A helical binder on the hydrolase's nonpolar face

The target is L-2-amino-thiazoline-4-carboxylic acid hydrolase from Vibrionaceae, and the binder covers a surface built almost entirely from its helices. The middle of that surface is greasy: Phe6, Leu10, Val26, Val30, Leu34, Leu37, Trp54, Ala57 and Phe58 offer nonpolar area, with Phe53 on a neighbouring loop. Around it lie charged and polar groups, among them Arg36, Arg40, His45, Glu51 and Lys60. Every structure and every binding outcome described here is computed, and none has been measured.

Target sequence: MRVNLFAHALHFSMSSAQKHAWLRPVVRAVNKGLIRLAYRTYQQHGERGWEAFWIPAFTKYGQLRANYIARVMKIDPSCPRSIGRYHDFEDPVFGVTGHWERNEYLDPVRVETSCPACDQLMALTKGQGCGSFCRNIILAMELNTGTSLNRDYYVEVESLLTEGDETCRFIHKIKCKFDQQKA

The starting binder is a 66-residue minibinder that uses two helices and the loop between them. On helix 1, Phe13, Met20, Ile24, Phe27 and Ile28 face nonpolar parts of the target, while Glu17, Glu21 and Glu25 meet Arg36, Arg40 and His45. On helix 2, a run of phenylalanines from Phe43 to Phe54 covers much of the greasy middle. This design is the first current lead, and each candidate below is compared with whichever design is the lead at that point.

Starting binder: MSDDDDDKLDKAFKKAESKMESIIEKFIKNKEDGSDVDVDEAFILFFAAFFAAFAALVKIISKKSK

Predicted structure:
């Protein structure tokens, strides 16, 4: 299938950018152009424009990256923190600064303190922000990466830089198949 | 001038963005006409644009190092 060949080429390109730091500015410049185009789509067509192209494209990207990252990072699909290693793999290439915490329920929380995409969106919106981009496009990508590895995976957004918060916080979870109700 | 390669790079990048906008407008018109979105095709076009821009940038930078 032609899509599988593109997935292999994508894996090779991202692995090269991870190994060779001089390639990262190139990836970041291309990504900056893509974010600008996605924002222009939103300005002209609203969320309908994102639904027509950007959400499907990022959904598929999220699906296709899952297996090669899981192999390279030795992801355990039963563990939401291990699934979250797709951040550990790709974030340094895109220049996202982040770390992992645990909340009071011991859920793994991805905390992003600096994100070039969010910075760009804040600049493009003159400080108003664009949380819709993260909630619709980025979350679609992240959800589809995780669910490609474990169908019960999901992500909750706790905070977003592009909504004026100090960090982005994403809670990574696995749905329990049985309801846990306390008497 | 010494920044001639940077100017060519910027013009090539803007041309690629214009082609991507044309493709995106076609997807929007197709969806408005009631067609389902072909997710595989959307990704292929997204990736092809990304890879073409990436390869062009790498080739320009590495070939004419100053």
């Amino acid at each position: 299938m032609r899509v599988n060949l593109f997935a292999h080429a994508l894996h090779f390109s991202m692995s090269s950018a991870q190994k060779h730091a001089w390639l990262r500015p190139v990836v970041r410049a291309v990504n900056k152009g893509l974010i600008r185009l996605a924002y222009r789509t939103y300005q002209q067509h609203g969320e309908r424009g994102w639904e027509a192209f950007w959400i499907p494209a990022f959904t598929k990207y999220g699906q296709l990256r899952a297996n090669y990252i899981a192999r390279v990072m030795k992801i355990d699909p039963s563990c939401p923190r291990s699934i979250g290693r797709y951040h550990d793999f790709e974030d340094p290439v895109f220049g996202v600064t982040g770390h992992w915490e645990r909340n009071e329920y011991l859920d793994p929380v991805r905390v992003e303190t600096s994100c070039p995409a969010c910075d760009q969106l804040m600049a493009l919106t003159k400080g108003q922000g664009c949380g819709s981009f993260c909630r619709n496009i980025i979350l679609a990508m992240e959800l589809n990466t995780g669910t490609s590895l474990n169908r019960d995976y999901y992500v909750e957004v706790e905070s977003l830089l592009t909504e004026g918060d100090e960090t982005c916080r994403f809670i990574h979870k696995i749905k329990c198949k049985f309801d846990q109700q306390k008497a | 001038m010494s920044d001639d390669d940077d100017d060519k790079l910027d013009k090539a990048f803007k041309k690629a963005e214009s082609k991507m906008e044309s493709i995106i407008e076609k997807f929007i018109k197709n969806k408005e006409d009631g067609s389902d979105v072909d997710v595989d095709e959307a990704f292929i076009l997204f990736f092809a644009a990304f890879f073409a821009a990436f390869a062009a940038l790498v080739k320009i930078i590495s070939k004419k190092s100053k």

The first candidate carries one swap near the end of helix 2, Leu57Lys. By the model it is as likely to bind as the current lead, which stays in place. Leu57 rests against the target's Val26; Lys57 keeps no steady contact with the target. The lost nonpolar contact probably contributes little, since removing it leaves the prediction unchanged.

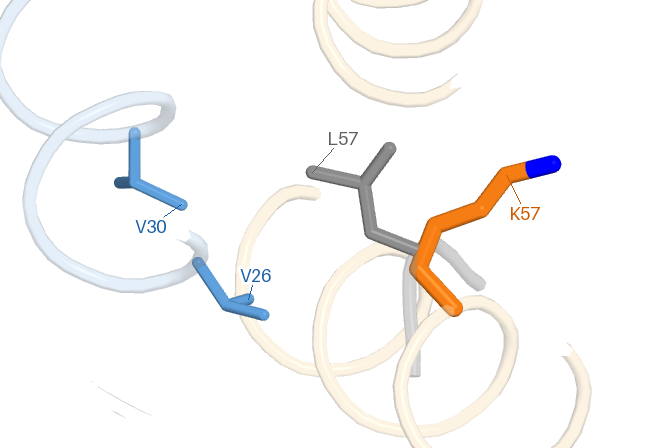
Leu57Lys beside the target's Val26 and Val30, with the old side chain in gray, the new one in orange and the target's residues in blue. In every panel, a dashed line is a polar contact in that particular model; some don't hold up in repeat predictions, and the text doesn't count them.

The next candidate combines Lys31Tyr on helix 1 with Val39Ser and Ala53Val on helix 2. It is more likely to bind, by the model, and becomes the current lead with all three swaps. Lys31 lies along the target's Glu51 and Ala52. Tyr31 keeps both neighbours, adds Arg48 and forms a hydrogen bond to Glu51. Ser39 still touches Pro56 but gives up Lys60, and Val53 stays against Val30 as Ala53 did. An aromatic ring with a polar hydroxyl plausibly suits this mixed patch, but the three swaps arrive together, so the gain cannot be assigned to one of them.

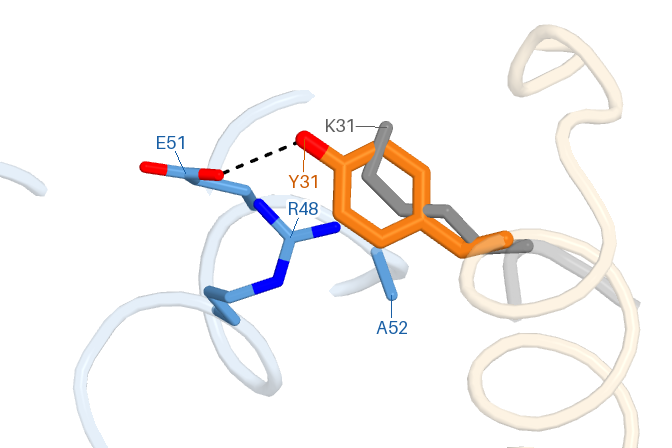
Lys31Tyr beside the target's Arg48, Glu51 and Ala52.

Glu32Lys, on helix 1 next to the new tyrosine, is the only swap in the following candidate. The modelled interaction is neither stronger nor weaker, and the current lead remains. Glu32 has no steady contact with the target, whereas Lys32 makes a hydrogen bond to His45. One polar contact at the edge may simply add too little to shift the prediction.

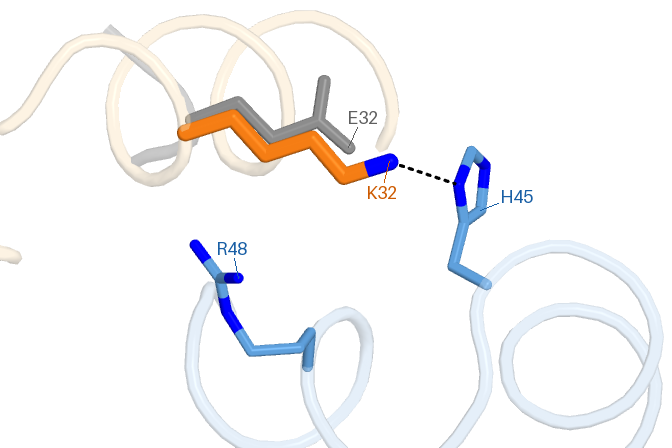
Glu32Lys beside the target's His45 and Arg48.

In the loop between the helices, a candidate tests Val37Leu. The modelled interaction gets weaker, so the swap is not kept. Val37 nestles against the target's Ala52 and Pro56, and Leu37 loses steady contact with both. Nearby, the binder's Met20 also lets go of Phe53, Tyr31 of Arg48 and Phe46 of Ala57. The likely reason is size: the longer leucine may not fit where valine does.

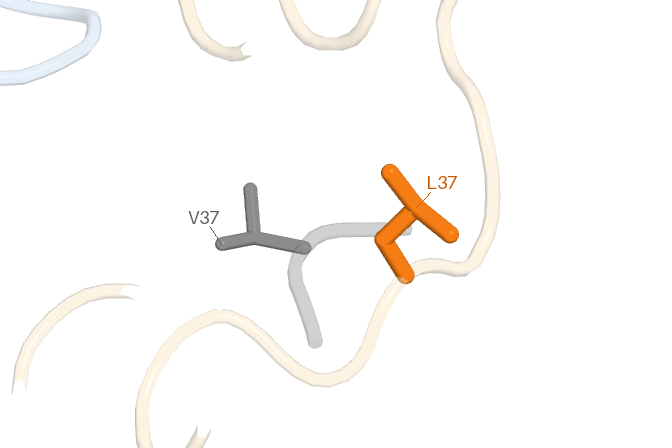
Val37Leu in the loop, with the old binder laid onto the new pose.

Another candidate makes three swaps: Tyr31His on helix 1, and Phe51Ser and Phe54Pro on helix 2. It is less likely to bind, by the model, and the current lead holds. His31 keeps only Ala52, losing Arg48 and the hydrogen bond to Glu51. Ser51 drops Phe51's contact with Ala9, and Pro54 grazes Val26 where Phe54 also covers Ser13 and Val27. Proline tends to disrupt helices, which may matter here, though the three effects cannot be separated.

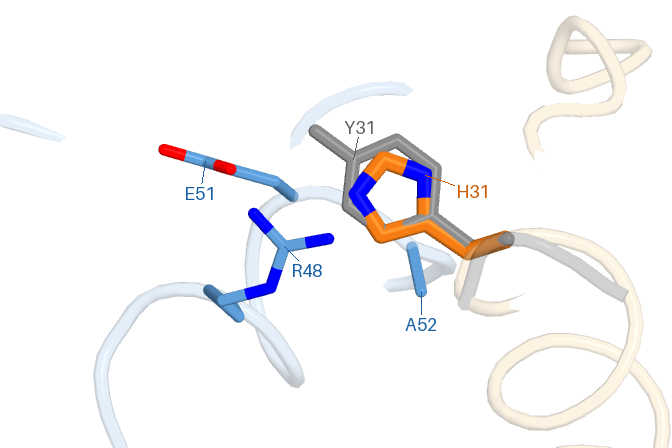
Tyr31His beside the target's Arg48, Glu51 and Ala52.

Glu17Arg on helix 1 and Leu57Met on helix 2 come next as a pair. The prediction does not move, and the current lead stays. Glu17 forms a salt bridge with the target's Arg36; Arg17 instead puts a positive charge near Arg40, also positive. Met57 keeps Val26 and adds Ala29. A lost salt bridge would be expected to hurt, so the contacts do not fully explain the even result, and a small benefit from Met57 could be hiding a small cost.

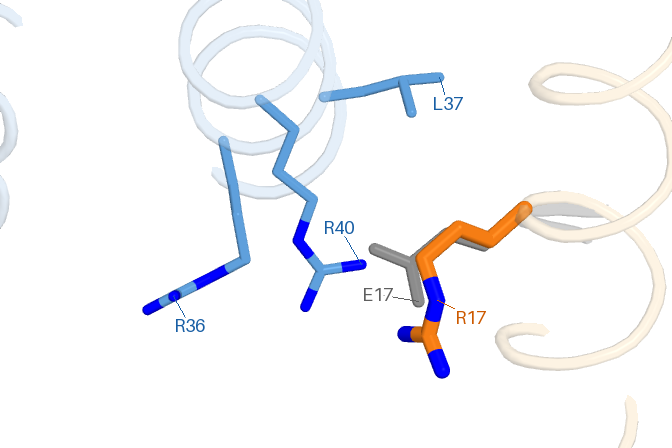
Glu17Arg beside the target's Arg36, Leu37 and Arg40.

Glu17Lys then appears on its own. It too is about as likely to bind as the current lead, by the model, and is not carried forward. Lys17 gives up the salt bridge with Arg36 and sits close to Arg40 with the same sign of charge. With no second swap to compensate, this suggests that the salt bridge is worth little in the prediction, perhaps because water competes for such charges at an exposed edge.

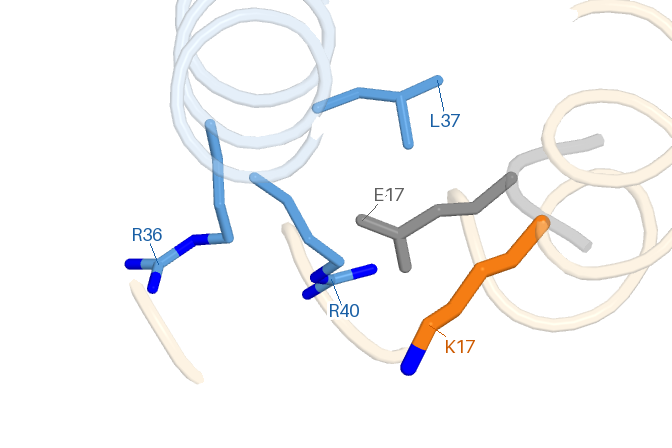
Glu17Lys beside the target's Arg36, Leu37 and Arg40.

Three swaps on helix 2 make up another candidate: Phe46Leu, Phe54Asn and Ser62Trp. The modelled interaction stays level with that of the current lead, which is retained. Phe46 reaches Leu34, Phe53, Trp54, Ala57 and Phe58; Leu46 holds Leu34, Trp54 and Phe58. Asn54 keeps only Val26 of Phe54's three neighbours, and Trp62 finds no steady partner. Contacts are lost without a predicted penalty, and nothing in the modelled interface shows why.

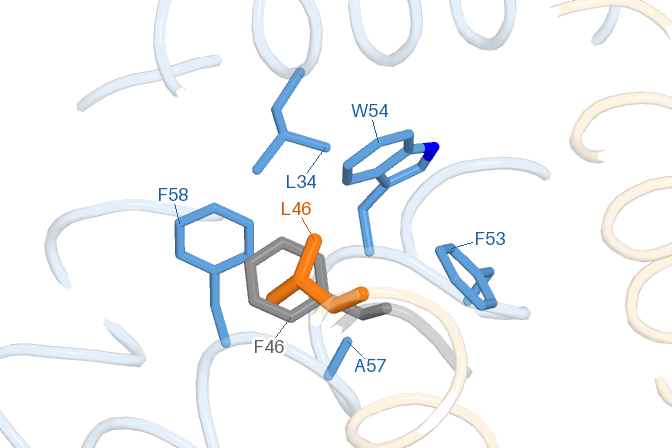
Phe46Leu beside the target's Leu34, Phe53, Trp54, Ala57 and Phe58.

Val37Ala in the loop is paired with Phe46Ile on helix 2. By the model, binding is no more and no less likely, and the current lead is unchanged. Ala37 keeps both of Val37's contacts, Ala52 and Pro56, and Ile46 keeps all of Phe46's partners except Phe58. Both replacements are smaller but still nonpolar, which may be why the site tolerates them together.

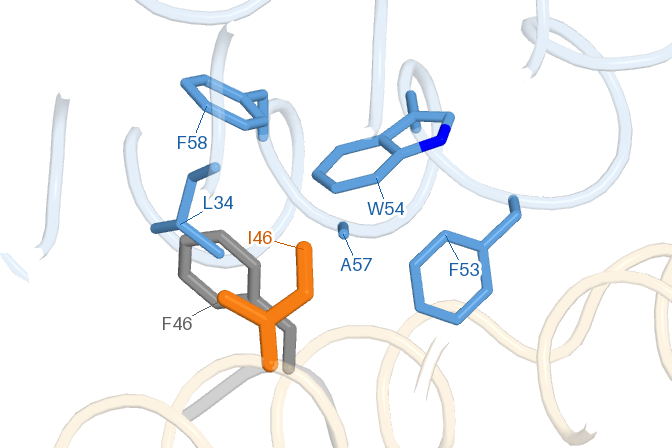
Phe46Ile beside the target's Leu34, Phe53, Trp54, Ala57 and Phe58.

Ser62Lys is a single swap near the far end of helix 2. It leaves the predicted binding where it was, and the current lead continues. Ser62 only brushes the target's Trp22, and Lys62 has no steady contact at all. A position that hardly meets the target probably has little to lose.

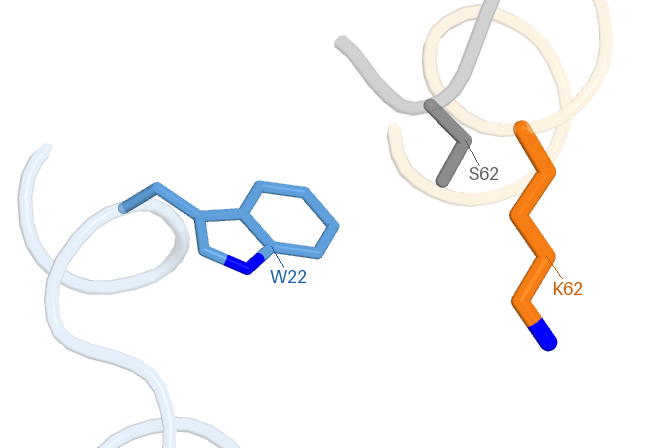
Ser62Lys beside the target's Trp22.

A further candidate joins Phe27Asn and Glu32Ser on helix 1 with Asp40Phe on helix 2. It is far less likely to bind, by the model, and the current lead is kept. Asp40 touches Val3 and forms a salt bridge with Lys60; Phe40 still lies against Lys60 but has no charge to pair with it, and Val3 is lost. Asn27 remains against Phe53, though as a polar group beside an aromatic one, and Ser32 merely grazes Arg48. The lost charge pair and the polar group in a greasy spot are both plausible causes, and the combination does not separate them.

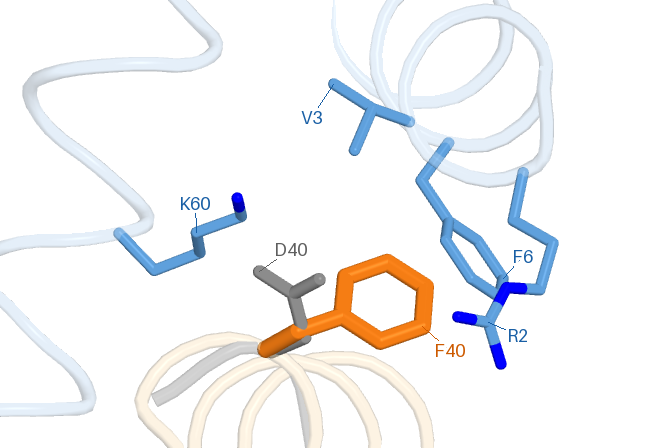
Asp40Phe beside the target's Arg2, Val3, Phe6 and Lys60.

Phe13Ile, early in helix 1, is tried alone. The modelled interaction is essentially unchanged, and the current lead stands. Phe13 rests on the target's Gly33, while Ile13 shifts to Ala29 and Val30. One nonpolar side chain replaces another, so an even trade is reasonable.

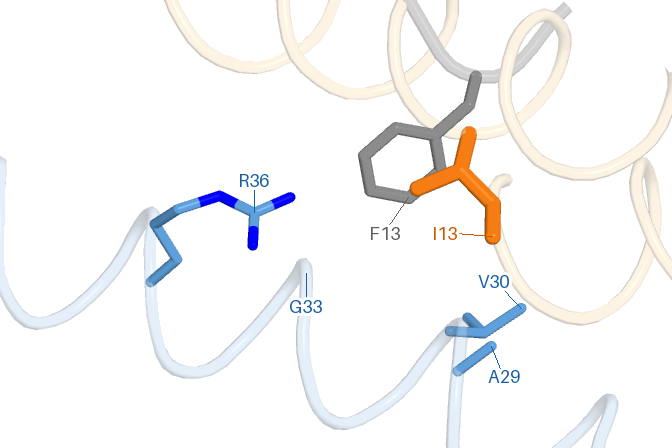
Phe13Ile beside the target's Ala29, Val30, Gly33 and Arg36.

On helix 2, Phe50Leu and Leu57Asp are swapped in together. The candidate is as likely to bind as the current lead, by the model, and goes no further. Leu50 keeps Phe50's contact with Val30 and also meets Leu34. Asp57 remains near Val26 despite its charge. Position 57 again seems to count for little, as it did with lysine.

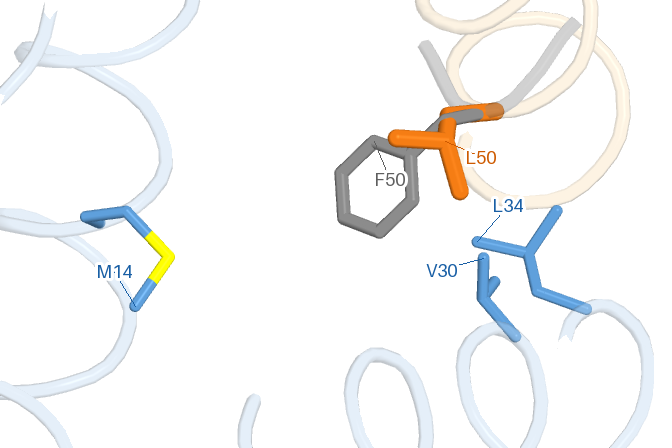
Phe50Leu beside the target's Met14, Val30 and Leu34.

Glu17Tyr returns to the middle of helix 1. The prediction is again about even, and the current lead keeps its glutamate. Tyr17 trades the salt bridge with Arg36 for contacts with Leu37 and Arg40. The ring gains some nonpolar contact, which may roughly balance the charge pair it replaces.

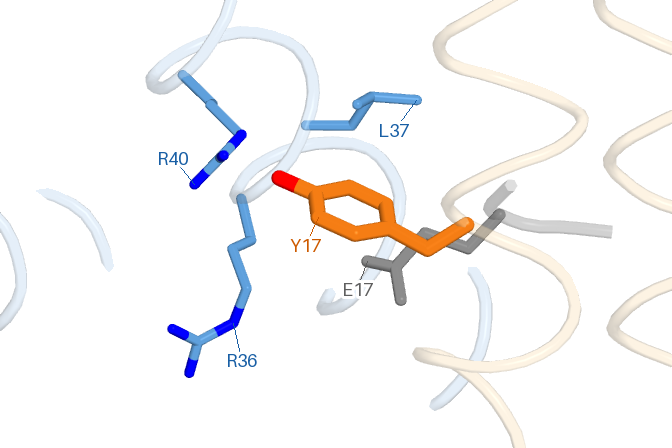
Glu17Tyr beside the target's Arg36, Leu37 and Arg40.

Phe13Arg puts a positive charge near the start of helix 1. By the model, the chance of binding does not change, and the current lead remains. Arg13 loses Phe13's contact with Gly33 and comes close to Arg36, which carries the same charge. That this costs nothing in the prediction suggests a forgiving, probably exposed position.

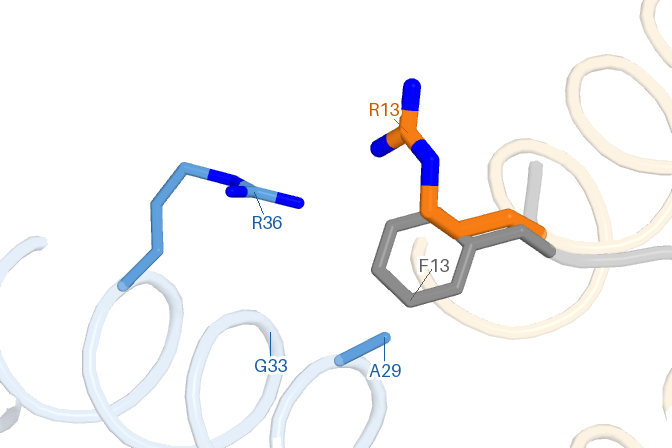
Phe13Arg beside the target's Ala29, Gly33 and Arg36.

Glu17Phe places a phenylalanine at the same helix 1 position that has already held arginine, lysine and tyrosine. The modelled interaction gets stronger, and this design becomes the current lead. Phe17 gives up the salt bridge with Arg36 and lies against Gly33 and Leu34, while the binder's Met20 gains Leu34 and Trp54. A fully nonpolar ring probably suits this greasy patch better than tyrosine, lysine, arginine or glutamate.

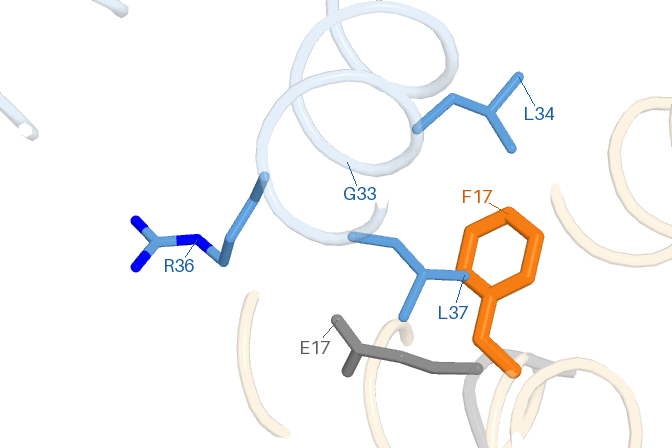
Glu17Phe beside the target's Gly33, Leu34, Arg36 and Leu37.

Ala42Ser and Leu57Tyr, both on helix 2, are combined in another candidate. It is far less likely to bind, by the model, and the current lead is untouched. Ala42 sits against the target's Phe53 and Ala57, and Leu57 against Val26. The model does not settle on a reliable placement for the changed binder, so its new contacts cannot be read. A polar group at 42 or a bulky ring at 57 could be to blame, but nothing here decides between them.

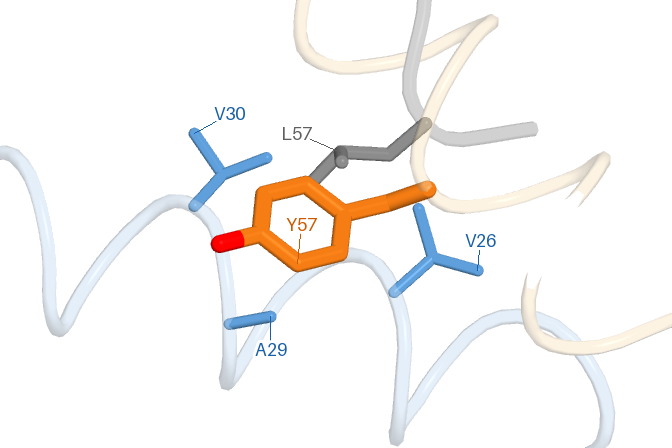
Leu57Tyr beside the target's Val26, Ala29 and Val30.

Phe50Ala and Phe54Ala trim two large rings from helix 2. The candidate is more likely to bind, by the model, and takes over as the current lead. Phe50 covers Val27, Val30 and Leu34, and Phe54 covers Leu23, Val26 and Val27; the two alanines only graze this area. Fewer contacts with a better prediction is a result the contacts do not explain. The rings may have been crowded, but that is a guess, and the two swaps are not tested apart.

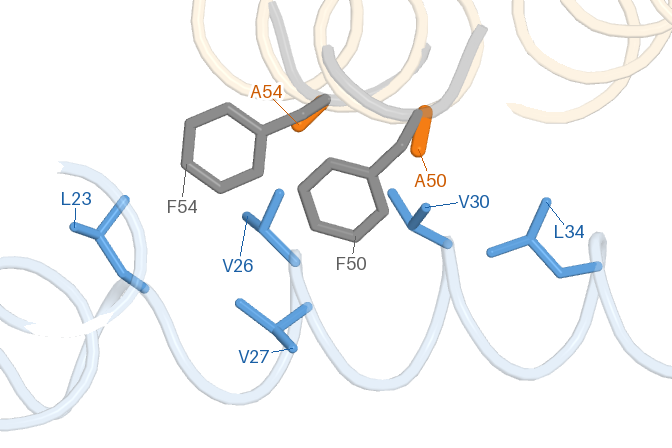
Phe54Ala and Phe50Ala beside the target's Leu23, Val26, Val27, Val30 and Leu34.

That design is the overall best. It carries Glu17Phe, Lys31Tyr, Val39Ser, Phe50Ala, Ala53Val and Phe54Ala, and it is predicted to bind far better than the starting binder, with a confidently modelled interface.

Final binder: MSDDDDDKLDKAFKKAFSKMESIIEKFIKNYEDGSDVDSDEAFILFFAAAFAVAAALVKIISKKSK

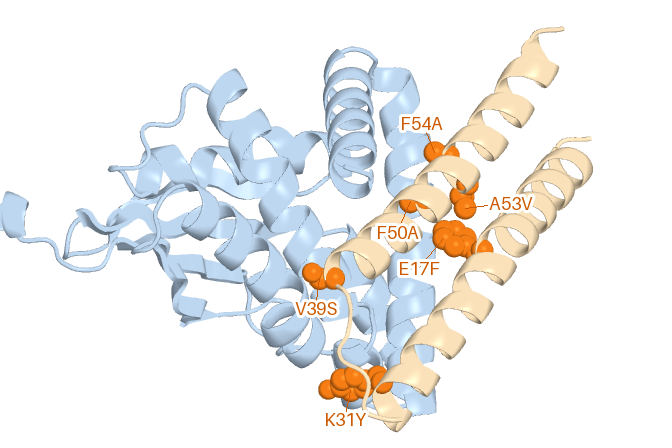
The whole final complex, with the target in pale blue, the binder in pale orange and the side chains that differ from the start as orange spheres.

What this target seems to want is a nonpolar core with a few well-placed polar groups at its rim. On helix 1, the predictions favor phenylalanine at 17, facing Gly33, Leu34 and Leu37; the charged residues and tyrosine tried there give no gain. Tyrosine at 31 is a good choice beside Arg48, Glu51 and Ala52, although its benefit arrives with two other swaps. Met20, Ile24 and Ile28 supply further nonpolar contact and are never varied, so keeping them is the cautious course.

In the loop, position 37 favors a small nonpolar side chain: valine works, alanine is tolerated alongside another swap, and leucine is predicted to weaken binding. On helix 2, Phe43 and Phe47 cover Phe6 and Leu10 and are also untested. Position 46 accepts leucine or isoleucine in combinations, so it seems to need nonpolar bulk more than an aromatic ring. Alanines at 50 and 54 are favored as a pair, a reminder that filling more space is not always better.

Some positions leave room for choice. Position 13 takes isoleucine or arginine without a predicted change, and 62 takes lysine. Position 57 tolerates lysine alone, and methionine or aspartate in pairs, but tyrosine there appears in a candidate that is predicted to bind far worse. The predictions also advise against proline within helix 2 at 54, and against giving up Phe27 and Asp40 together, though in both cases other swaps share the blame.